# Fitting a minibinder to a surface of arginines, prolines and leucines

How can a small helical protein cover a surface where charged and greasy side chains lie side by side? The site on this target, a plasmid stabilization system protein from Cystobacterineae, is mostly loops, mixing arginines with prolines, leucines and exposed backbone. Burying nonpolar surface is generally favorable, while taking water away from polar groups has a cost.

Target sequence: MGIRLHRAAEPELLEVIDWYDDQRTGLGDRFSDTVYLAMDSIHAHPDRWPLWPLLHHTPPIRRFLLPEYPFALPYLVRDEDVVVLAVAHLRRKPDYWLPRARSRP

Starting 79-residue minibinder: MSEEQLKELVEDFIAYSNAVVEDIDQMDKEERKEMYQTYKNRFKSFLEYVSSKGAKVDPKIVEFFEKVLEFLKEKLEEQ

All structures here are modeled, and the effects on binding are estimates that no experiment has tested. Each round is compared with the working design, the best variant up to that point.

## Round 1: D23G

If D23G is introduced, binding is predicted to weaken sharply. On the binder's first helix, Asp23 rests against target Pro50 and forms a salt bridge, a pairing of opposite charges, with target Arg63. Glycine has no side chain for either job and tends to loosen helices. The variant cannot be placed reliably on the target.

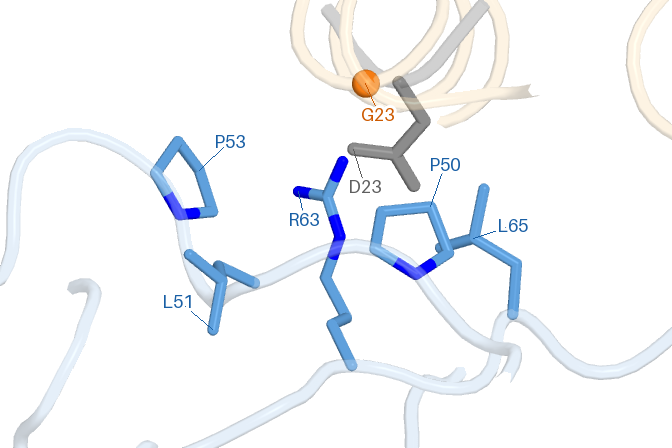
D23G near target Pro50 and Arg63, with the old side chain gray, the new residue orange and target residues blue. Only one of the repeated predictions is pictured each time, with dashes for its possible hydrogen bonds; the text follows the consensus of the predictions, so the two can differ.

## Round 2: R42D

Swap in R42D and the expected result is a far weaker binder. Arg42, on the binder's second helix, lies against target Glu68 and Tyr69 and hydrogen-bonds to the latter's backbone. No dependable complex emerges with aspartate, plausibly because Glu68 repels its negative charge.

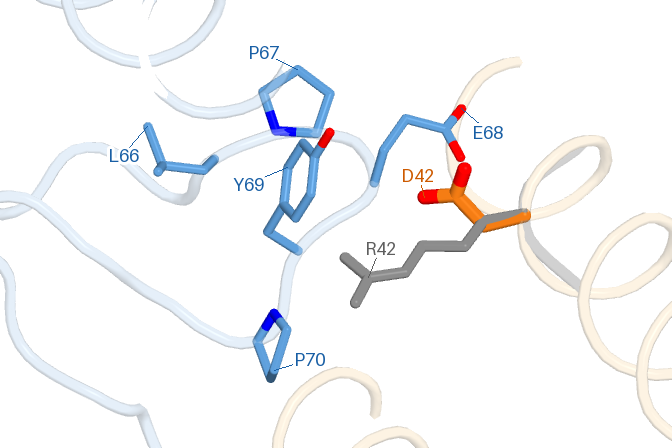
R42D laid onto the earlier pose, beside target Glu68 and Tyr69.

## Round 3: D23A

In predicted binding, D23A is far inferior to the working design, and its position on the target is uncertain. Alanine suits helices well, so the shared problem with glycine is probably the loss of aspartate's contacts with target Arg63 and Pro50.

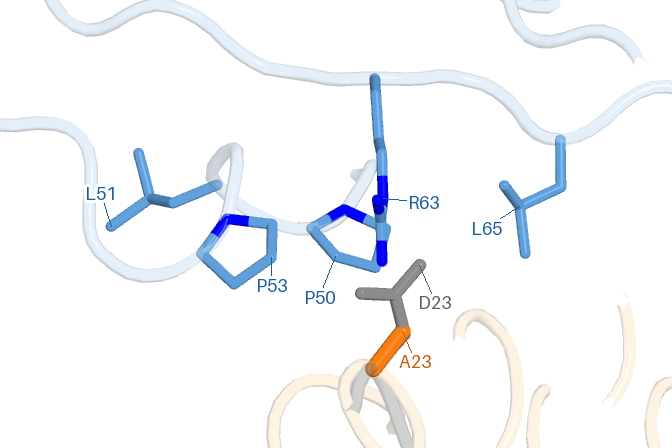
D23A laid onto the earlier pose, near target Pro50 and Arg63.

## Round 4: Q26M

Note that Q26M greatly lowers predicted affinity. Binder Gln26, at the end of helix 1, touches target Pro50 and Leu51 and hydrogen-bonds to the Leu51 backbone. Methionine keeps only the Pro50 contact, and binder Ala19 loses its backbone hydrogen bond to target Arg63. The glutamine amide may help seat the helix.

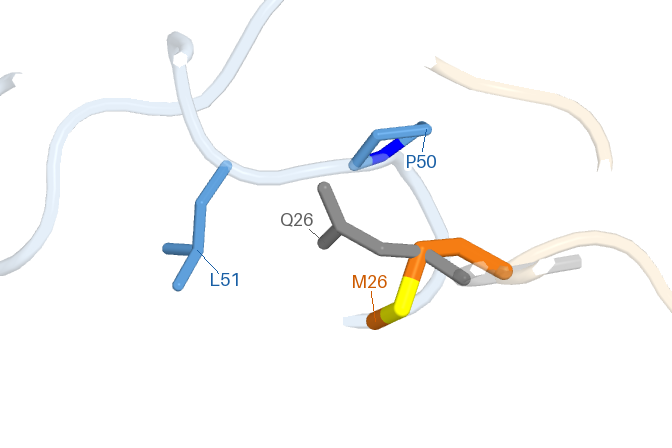
Q26M beside target Pro50 and Leu51.

## Round 5: D12M

D12M comes with a large predicted affinity loss. Binder Asp12, on helix 1, sits against target Pro70 and pairs with target Arg91. Methionine gives no convincing arrangement, suggesting that nonpolar bulk cannot replace this short acid.

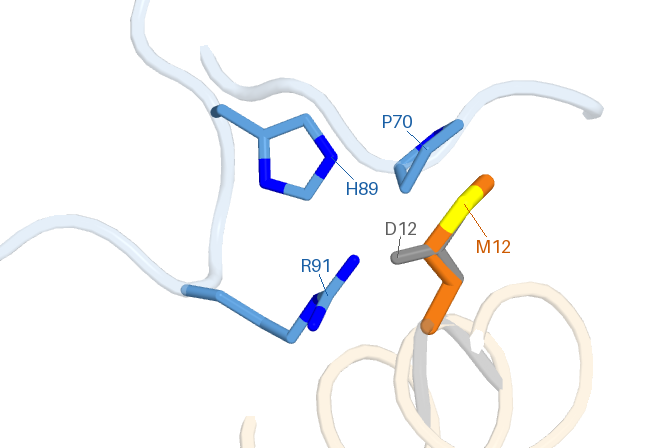
D12M laid onto the earlier pose, near target Pro70, His89 and Arg91.

## Round 6: D23F

If D23F is introduced, modeled binding becomes much weaker, with no settled placement. An aromatic ring could in principle cover target Pro50, but it offers target Arg63 no negative charge and may crowd the site.

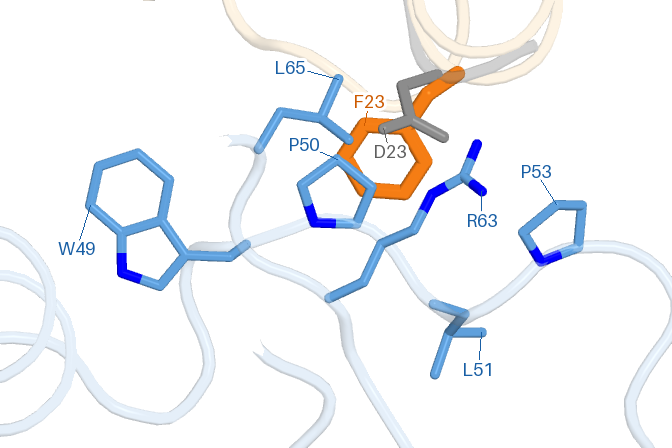
D23F laid onto the earlier pose, near target Trp49, Pro50 and Arg63.

## Round 7: E11L

Swap in E11L and the binder is predicted to bind more strongly. Binder Glu11, on helix 1, both leans on target Arg91 and forms a salt bridge with it. Leucine keeps only the packing, while binder Arg42 gains a hydrogen bond to the backbone of target Pro67. With binder Glu8 and Asp12 already pairing with Arg91, covering that arginine's hydrocarbon stem may be worth more than another acid. E11L joins the working design.

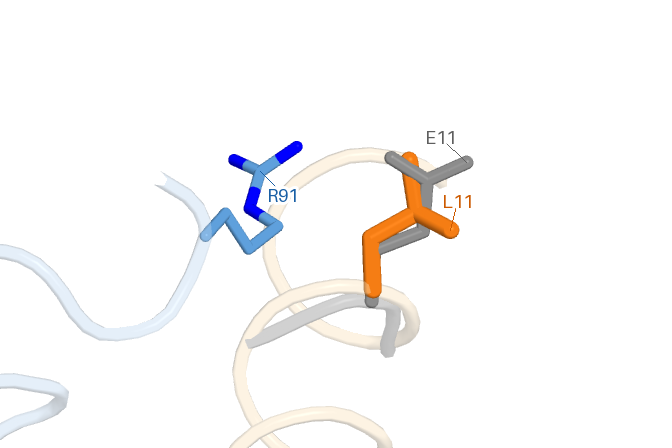
E11L beside target Arg91.

## Round 8: E31K

For binding the target, E31K is computed to be far inferior to the working design. Binder Glu31, on helix 2, forms a salt bridge with target Arg48. Lysine presumably turns attraction into repulsion, and no trustworthy complex results.

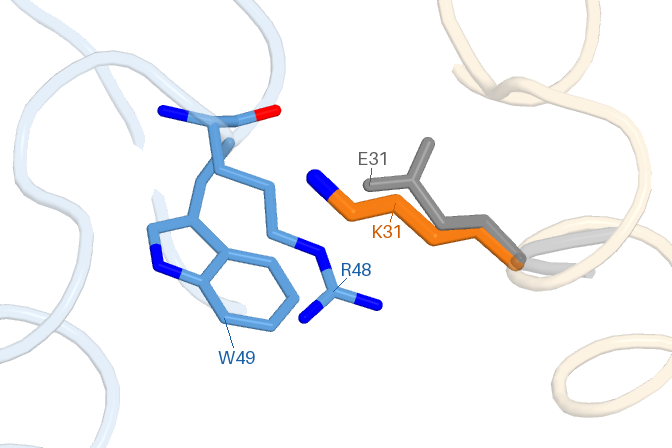
E31K laid onto the earlier pose, near target Arg48 and Trp49.

## Round 9: Q26D

Q26D weakens predicted affinity severely. Like methionine, aspartate touches target Pro50 but loses both the packing and the hydrogen bond with target Leu51. Polarity alone seems insufficient: aspartate is shorter than glutamine and lacks its hydrogen-bond donor.

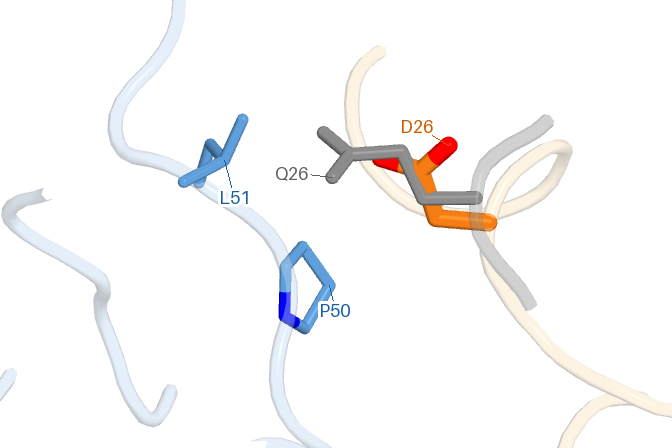
Q26D beside target Pro50 and Leu51.

## Round 10: D23R

The prediction for D23R is a steep loss of affinity, with no reliable binding geometry. The edit replaces the acidic partner of target Arg63 with a long, positive side chain, probably adding repulsion to the lost salt bridge.

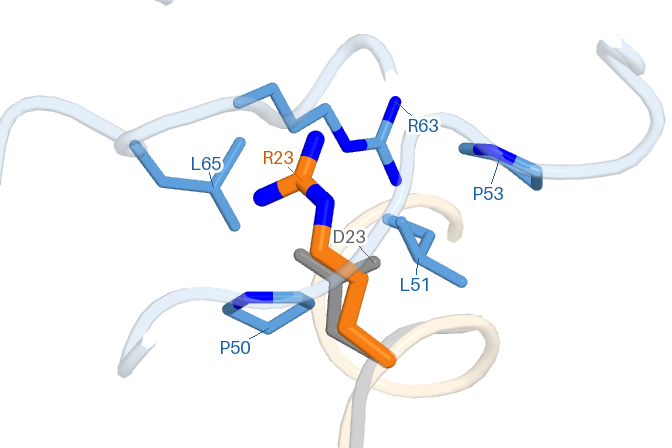
D23R laid onto the earlier pose, near target Pro50 and Arg63.

## Round 11: D12Y

If D12Y is introduced, binding is expected to fall greatly, and the binder's placement becomes unclear. Tyrosine can hydrogen-bond, but it cannot reproduce aspartate's salt bridge to target Arg91, and its ring may fit poorly beside target Pro70.

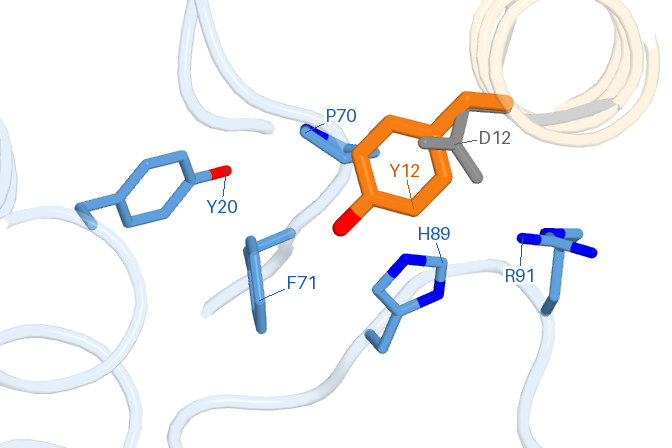
D12Y laid onto the earlier pose, near target Pro70, His89 and Arg91.

## Round 12: Q26M

Swap in Q26M, now with Leu11 in the binder, and predicted binding again ends up far weaker. The contacts with target Leu51 disappear as before, along with the bond from binder Ala19 to target Arg63. The gain farther along the helix apparently cannot compensate.

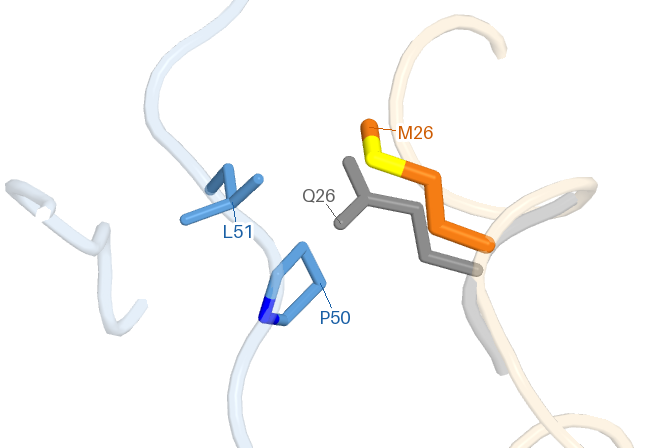
Q26M next to target Pro50 and Leu51.

## Round 13: S51A

In modeled binding, S51A is on par with the working design. Neither serine nor alanine at this helix 2 position makes lasting contact with the target. Binder Arg42 loses its hydrogen bond to the target Pro67 backbone at little apparent cost. The binder keeps Ser51.

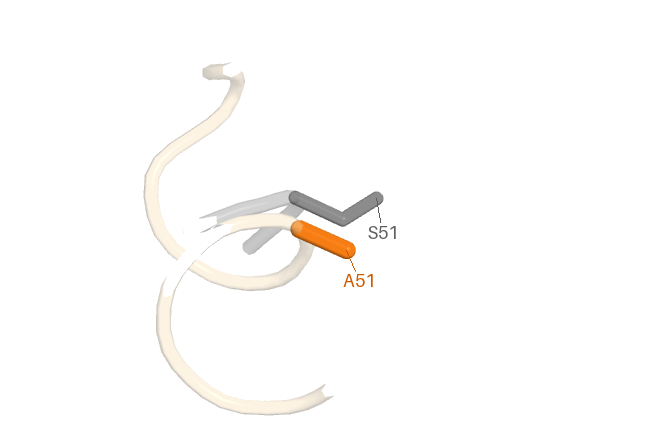
S51A, with no target residue close enough to draw.

## Round 14: D12W

Note that D12W cuts predicted affinity heavily and leaves no well-defined complex. Tryptophan removes the charge facing target Arg91 and is probably too large for the space aspartate occupies beside target Pro70.

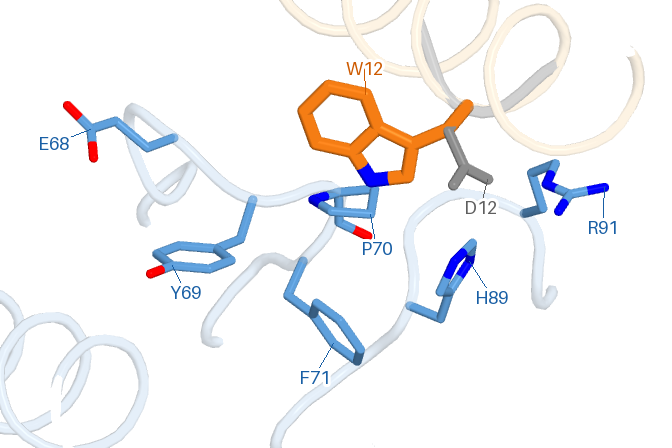
D12W laid onto the earlier pose, near target Pro70, His89 and Arg91.

## Round 15: D12Q

D12Q registers as a large loss in computed affinity, again without a credible placement. Glutamine is polar and much slimmer than the aromatics, so ring bulk cannot be the whole explanation. Every replacement tried here lacks the negative charge that pairs with target Arg91.

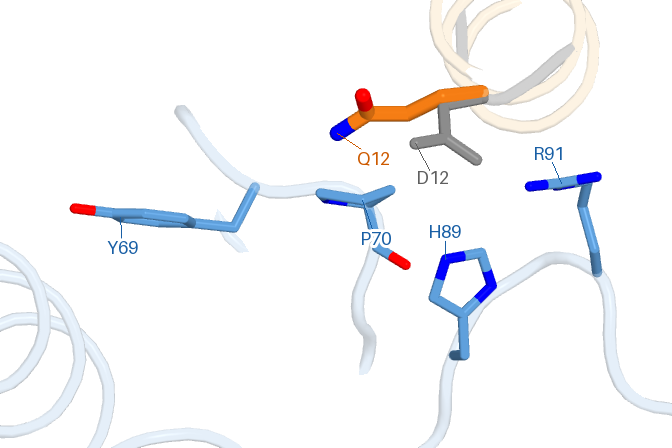
D12Q laid onto the earlier pose, near target Pro70, His89 and Arg91.

## Round 16: E31L

If E31L is introduced, binding is predicted to improve. Leucine gives up the salt bridge with target Arg48 and nestles against that residue and target Trp49. In the binder's adjoining loop, Met27 now meets target Pro50, and Asp28 takes over the pairing with Arg48. The likely benefit is added nonpolar contact while the arginine still has a partner. E31L is carried forward.

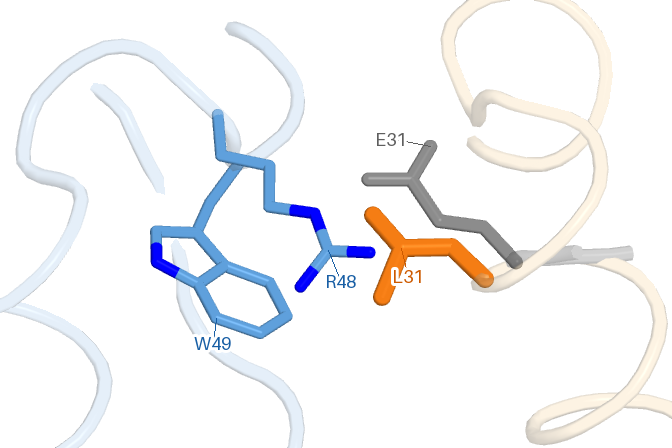
E31L beside target Arg48 and Trp49.

## Round 17: E8R

Swap in E8R and predicted binding stays about level with the working design. Binder Glu8, on helix 1, pairs with target Arg91, whereas arginine lies against target Trp19. The new contact may offset the lost one, or binder Asp12 may be partner enough for Arg91. Glu8 stays.

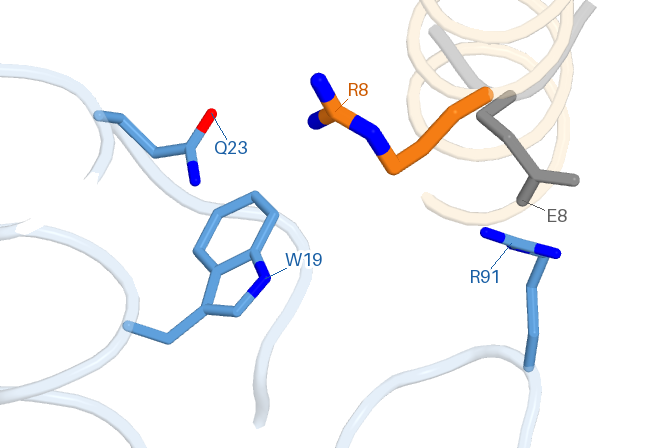
E8R near target Trp19, Gln23 and Arg91.

## Round 18: R42V

In expected binding, R42V roughly matches the working design. Binder Arg42 hydrogen-bonds to the backbone of target Leu66, Pro67 and Tyr69 and touches Glu68 and Tyr69, while valine retains only the Glu68 contact. The contacts do not explain why this costs so little, but the result suggests that R42D suffers mainly from its added charge. Arg42 is retained.

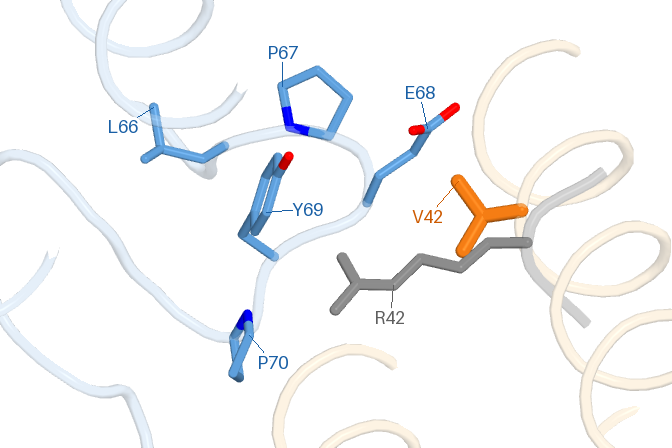
R42V beside the target loop from Leu66 to Pro70.

## The final design

The best design overall is E11L+E31L, predicted to bind far better than the start.

Final sequence: MSEEQLKELVLDFIAYSNAVVEDIDQMDKELRKEMYQTYKNRFKSFLEYVSSKGAKVDPKIVEFFEKVLEFLKEKLEEQ

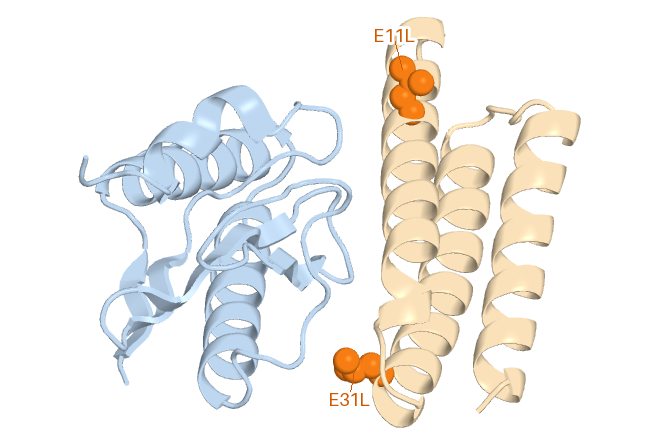
The final complex, with the target pale blue, the binder pale orange and the changed side chains, Leu11 and Leu31, as orange spheres.

## What this target wants from a binder

The predictions favor polar anchors along binder helix 1: Asp12 for target Arg91 and His89, Asp23 for target Arg63, and Gln26 for the backbone of target Leu51. Every replacement tried at these positions is heavily penalized. Between them, binder Ala15, Tyr16 and Ala19 cover target Leu90 and Leu65, though no edit tests them.

At binder positions 11 and 31, the predictions prefer leucine to glutamate. Each leucine lies against a target arginine whose charge is met by another binder acid. Binder positions 8, 42 and 51 have some latitude, accepting arginine, valine and alanine respectively.

For predicted affinity, avoid removing the anchors, placing a positive charge at binder position 31 beside target Arg48, or placing a negative one at position 42 beside target Glu68.